Minibinder design against an endo-1,4-beta-xylanase

The site on this endo-1,4-beta-xylanase from Alphaproteobacteria asks a binder to cover a surface that is only partly hydrophobic. Its strands expose T149, V151 and T161, a neighboring loop offers A130 and P131, and around these small side chains lie the charges of D108, E128, R147 and R196. A binder has to bury the modest nonpolar area while accommodating both kinds of charge. All structures and binding effects described here were computed, and none has been tested by experiment.

Target sequence: MWLKSFAFGLSCAALASSAGAQAPRQVCSNATGHHDGFYFTFWKDGGDACMTLAPKGRYSTRYHLVPRKNLVVGKGWEVGSKERRLGYRATFEPGANSYLTLYGWSVDPLVEYYVVDSWGSAFKPPGESAPVLGTVESDGGTYQIYRTTRVEKPSILGTQTFTQFWSVRTERRPQGADAAITFSNHVRAWERLGMRLGTMNYQVMATEGFGSTGRSEVTVWEQPR

Starting binder sequence: MPTFEDVARYRRRVAEIEAQAPSMTPEQRKALENFLEQMKGAFLLFDKALRKYRAAGSKGTEADLQQILRDFQRDAETHLAFFEKKMREQ

The two are predicted to dock like this:
């Protein structure tokens, strides 16, 4: 096992009182899996970074990334939904370039998608790469919609060329309170612009960092409609 | 209705714009680099979709082909317009 946390030497007492939460687990190398009923993903291409998987939909991460190196970590669902309504609460302490975002993929077409609620001090994604194509009102905020293309970059299918869909809040979302993302509002707005997701792959409430130092704590849950 | 000739025209237009790079300021070259990368992506996605369409043989419909061409045209128009706006702003 490449996880260095609590795997060794633990004997579960036969007398566990509960269907209680799984023990916390630290992940410092690329991995996916399930922890305490939630899917998780940890991916980096360099730098010092770890995530701690905590009970239910909670995780924390810390990172110190070298220039041009990327981290994406999160908890959520192995099979995403275009109809997902999620709740989350976060403490987000970004460096210069980090995102707090609903994040996921579809296939056929291969799409990487973002609903960005907050970002670091020096860069609001996607920067100067694309024009605003439209807006959507959702969950008490206004989001700007973008479409970009990644050329021969890492994906869930290896190195590929693929489209990214973005909804980016016009103002950073306040922290520390329960928040909701009603994903169907974004999917509908994207579809009006000809931006269609394919078959859903994983969908997480993520922390992304790029060449920066930061940390976050995030708890995610499925929010009733 | 966009056609294969429209795609070829965009390939030539991109080459013409790239050839202007020596006369650009550093800020204009940043806009050019973004434009070239986004257009490369658009061409690659078009080529991939077209290959899939052709591999479908008789199952590929005219509507499928028209959608592939419309998607390319929409993306290419967006990228070119954005680049031209950036160049005017410099």

The 90-residue binder began with helix 2 mostly against the target's strands, and helix 3 against R147 and the loop from E128 to P131.

The first variant combined N34D, F82V and K86R, and predicted binding was greatly reduced. Binder N34 had hydrogen-bonded to the backbone of target S129, F82 had covered target E128, A130 and P131, and K86 had formed a salt bridge with E128. The variant could not be placed reliably. Aspartate cannot donate a hydrogen bond as asparagine does, and valine covers less than phenylalanine, but the three changes cannot be judged separately.

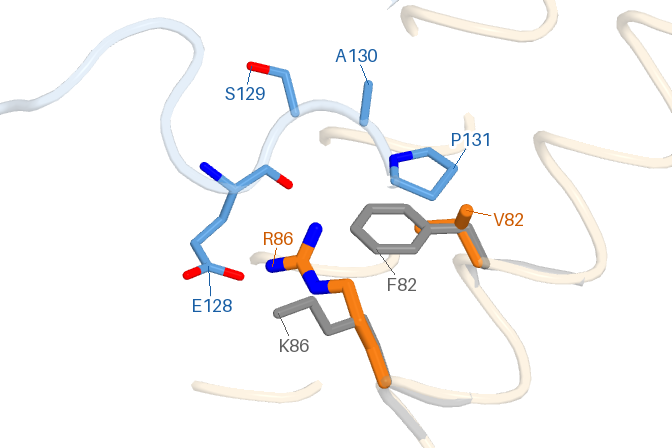
F82V and K86R laid onto the earlier pose beside target E128, S129, A130 and P131, with old side chains gray, new ones orange and target residues blue. These views use one predicted model apiece and draw its polar contacts as dashes; the text goes by what most predictions agree on, which may be fewer bonds.

L44D, in helix 2, came out behind in the prediction. The leucine had rested against target T161, whereas the aspartate found no lasting partner and the binder sat differently. A carboxylate is costly to take out of water and probably made a poor substitute against the threonine's methyl group.

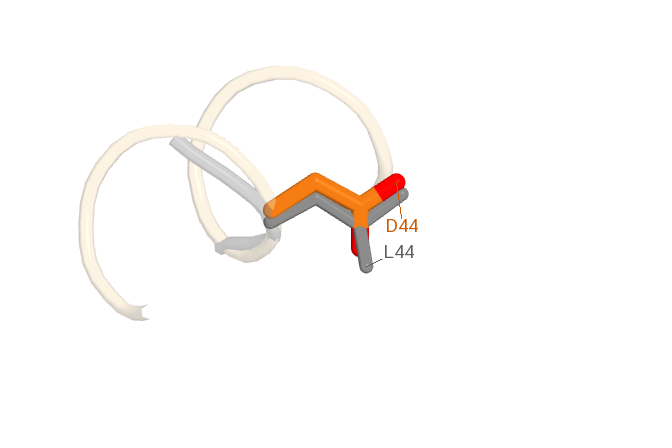
L44D with the old binder laid onto the new pose, where no target residue is near enough to be drawn.

With G41Y, predicted binding was essentially unchanged. The helix 2 glycine had only grazed target T149, V151 and T161. The tyrosine instead lay against target P67 and G211 in a different pose, so the similar result described another arrangement and did not show that the original site had room for a ring. The change was not kept.

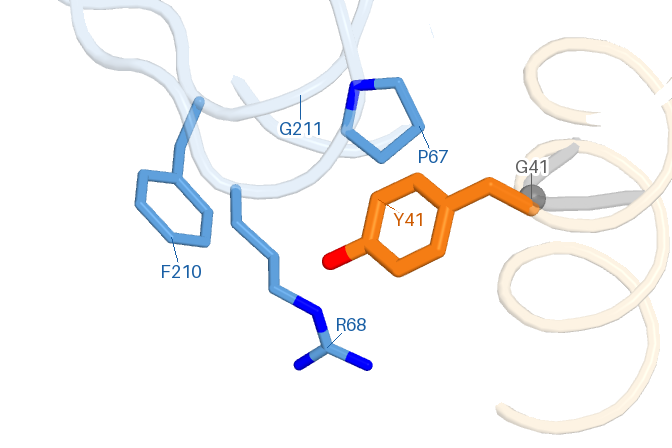
G41Y near target P67, R68, F210 and G211, with the old binder laid onto the new pose.

G41T, at the same position, was predicted to weaken binding greatly. The binder again moved, but threonine only brushed target P67 and G211. Both replacements may have been too bulky for the original fit, with only tyrosine large enough to make compensating contact elsewhere.

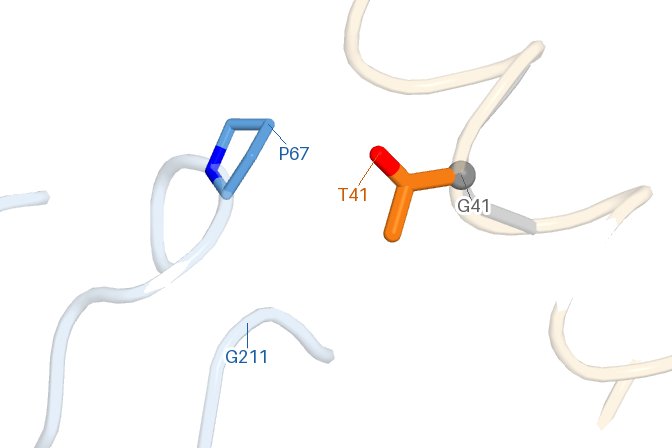
G41T near target P67 and G211, with the old binder laid onto the new pose.

F82M, in helix 3, made the modelled interaction much weaker. The phenylalanine had spanned target E128, A130 and P131, and with methionine no dependable placement emerged. Since methionine is also hydrophobic, the loop seems to favor the broad, rigid face of a ring, which stacks well against proline.

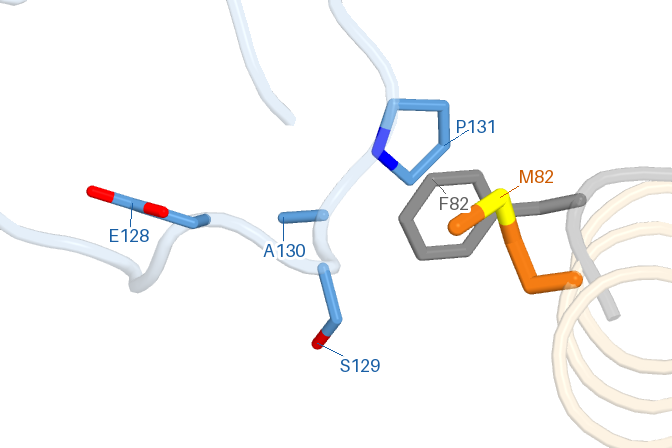
F82M beside target E128, S129, A130 and P131.

Together, N34Q, Q38F and D75E reduced predicted binding. The original residues had hydrogen-bonded to the backbones of target S129 and T149 and formed a salt bridge with target R147, respectively. In the altered pose, binder Q34 had no consistent partner, F38 lay against target H64, L65 and V66, and E75 met target T213. The new contacts apparently did not repay the lost polar ones, though no single change can be blamed.

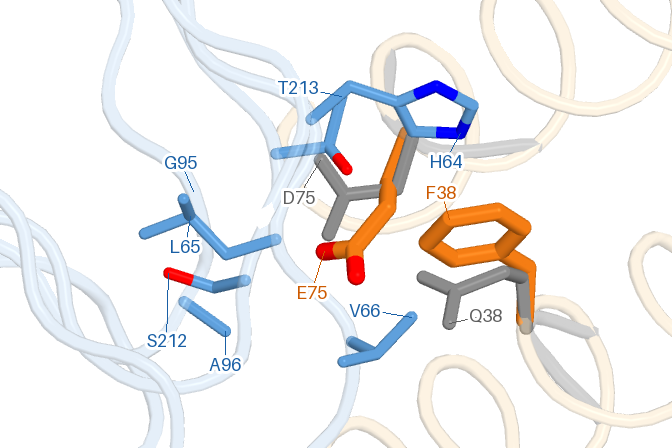
Q38F and D75E near target H64, L65, V66 and T213, with the old binder laid onto the new pose.

The K86F variant fell far behind in the prediction. It removed the helix 3 salt bridge to target E128, and the binder's position became uncertain. A phenyl ring cannot balance a carboxylate, which suggests that the positive charge mattered here.

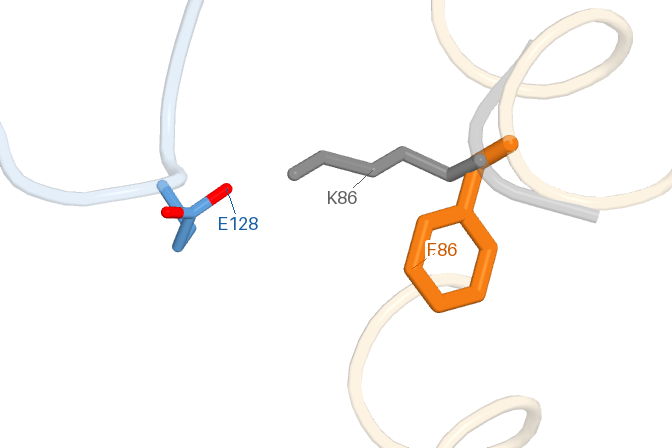
K86F laid onto the earlier pose beside target E128.

L45F also sharply reduced predicted binding. The helix 2 leucine had sat against target T161, and the variant gave no trustworthy pose. The larger, flatter ring may not have fitted against the strand, although there were no new contacts from which to check this.

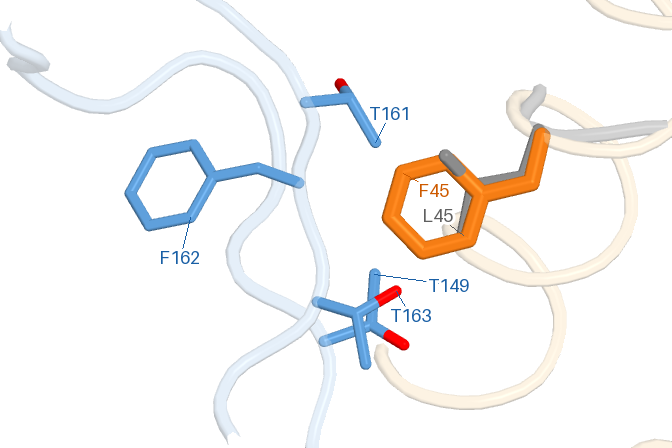
L45F laid onto the earlier pose beside target T149, T161, F162 and T163.

Combining N34Y, Q38L and G41T left the modelled interaction much weaker. The binder lost the amides that had bonded to the backbones of target S129 and T149, and no reliable arrangement took over. G41T had already been very costly alone, so this said little about the other two changes.

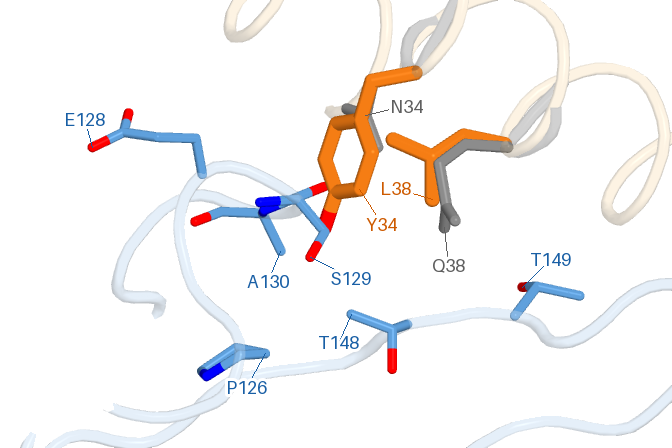
Q38L and N34Y laid onto the earlier pose near target E128, S129, A130, T148 and T149.

L45F, R74M and D75W together came out far behind in the prediction. Besides replacing the leucine at target T161, they removed binder R74's hydrogen bond to the backbone of target G194 and D75's salt bridge with target R147. The binder's placement was unresolved. L45F alone could have accounted for that, leaving the helix 3 changes unjudged.

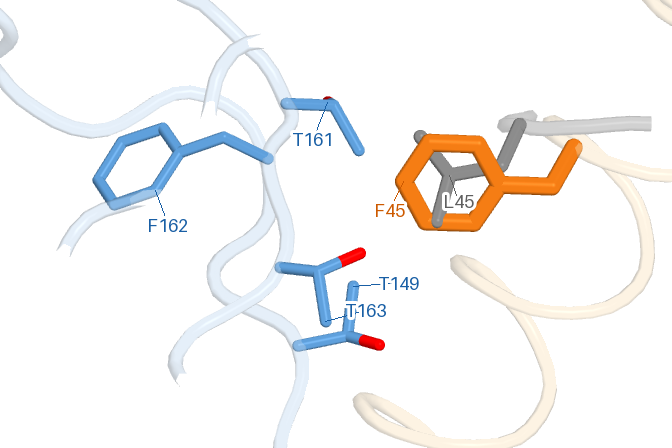
L45F beside target T149, T161, F162 and T163.

N34H was predicted to weaken binding. Histidine still touched target S129 but lacked asparagine's backbone hydrogen bond. Binder K52 gained a salt bridge with target D108, while on helix 3, T78 lost target P131 and both F82 and K86 lost target E128. The small amide may therefore have helped seat both helices against this loop.

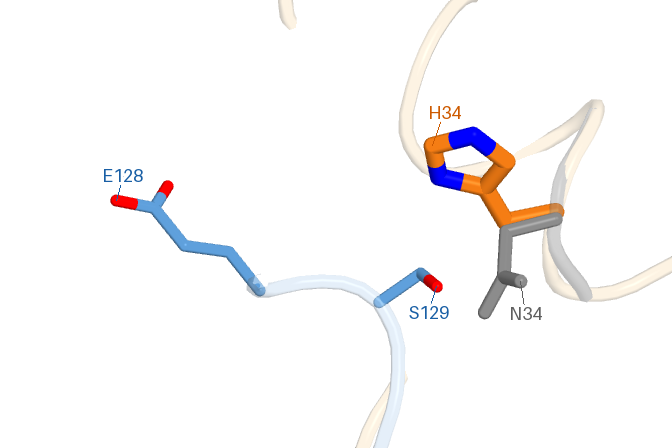
N34H beside target E128 and S129.

R74H, in helix 3, improved predicted binding. The arginine had bonded to the backbone of target G194, but it also pressed against target R147, putting like charges together. The shorter, mostly neutral histidine made only light contact with R147, and the salt bridge from binder K52 to target D108 appeared again. Relief of repulsion plausibly outweighed the lost hydrogen bond. This became the best design so far, replacing the starting sequence.

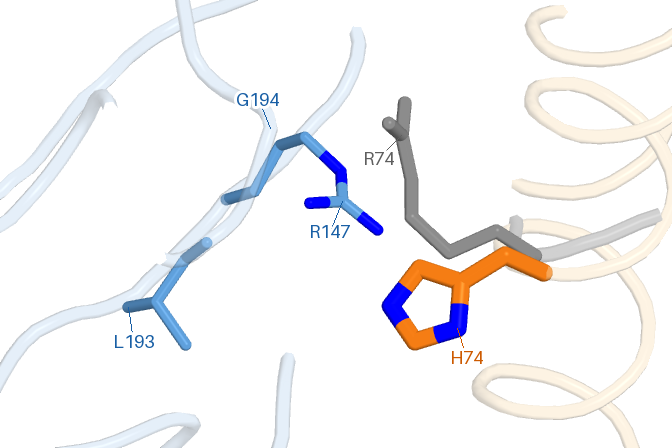
R74H beside target R147, L193 and G194.

Added to that design, T78D weakened the modelled interaction. The helix 3 threonine had leaned on target P131, while the aspartate touched target L133 and formed a salt bridge with R147. Binder D75 already paired with that arginine, so another carboxylate may have added too little to justify giving up the proline contact and placing charge beside a leucine.

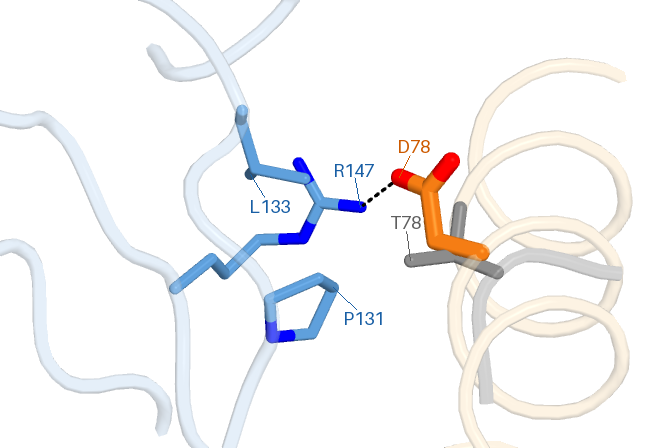
T78D beside target P131, L133 and R147.

A variant with V14A, R54E and H74Q came out ahead in the prediction. Binder positions 14, in helix 1, and 54, in helix 2, had no persistent contact with the target before or after. Glutamine 74 exchanged histidine's slight contact with target R147 for a hydrogen bond to the backbone of target L193. A neutral donor suits that setting, but effects of the other changes on the fold or overall charge could also have contributed. All three were carried forward in the best design so far.

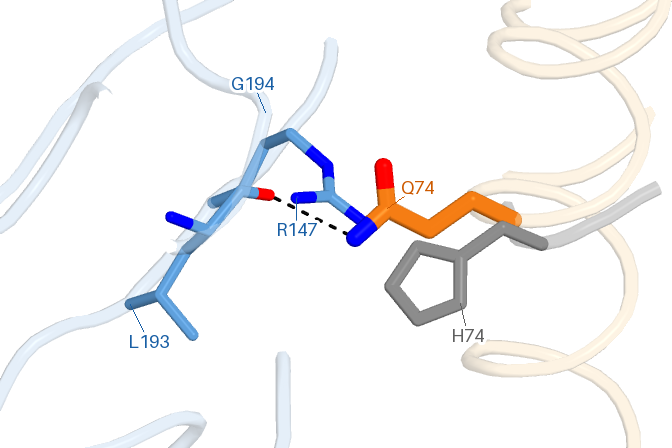
H74Q beside target R147, L193 and G194.

On that background, G41A reduced predicted binding. Where glycine had skimmed the strands, the new methyl group met target T149. Binder L44 gained contact with target V151, K48 with the backbone of T161, and F82 with S129. However, binder E37 and K40 left V151, and Q38 lost its hydrogen bond to the backbone of T149. Even a methyl group seemed enough to shift helix 2, consistent with the displacement seen for tyrosine and threonine.

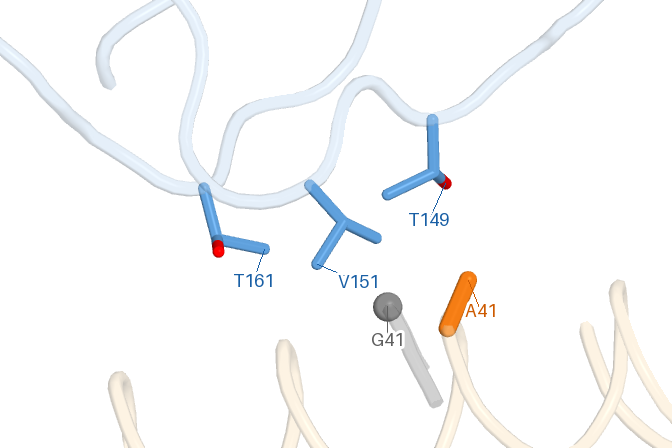
G41A beside target T149, V151 and T161.

The best design overall carried V14A, R54E and R74Q relative to the start. It came out far ahead of the starting design in the prediction, with a confidently modelled interface.

Final binder sequence: MPTFEDVARYRRRAAEIEAQAPSMTPEQRKALENFLEQMKGAFLLFDKALRKYEAAGSKGTEADLQQILRDFQQDAETHLAFFEKKMREQ

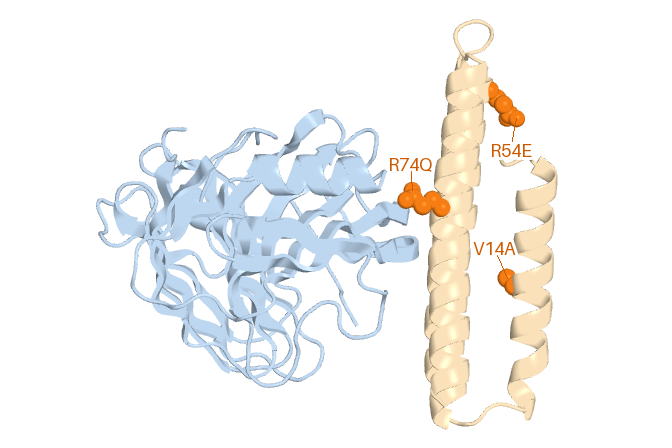
The final complex, with the target pale blue, the binder pale orange and side chains that differ from the start as orange spheres.

On helix 2, the predictions favor glycine at binder position 41 for a close approach to the target's strands, with leucines at 44 and 45 against T161. They favor asparagine at 34 for the backbone of target S129. Binder Q38, bonded to the backbone of T149, and E37 and K40, against V151, complete this face, though none was changed alone.

On helix 3, they favor phenylalanine at 82 and threonine at 78 over target P131, a positive side chain at 86 for target E128, and a neutral polar one at 74, beside the salt bridge from binder D75 to target R147. The final model also paired binder K48, K52 and D71 with target Q160, D108 and R196, respectively, but these positions were never varied. The predictions argue against a positive charge facing R147, acids at 44 or 78, a phenyl ring at 45 or 86, and added bulk at 41 if this pose is to be kept.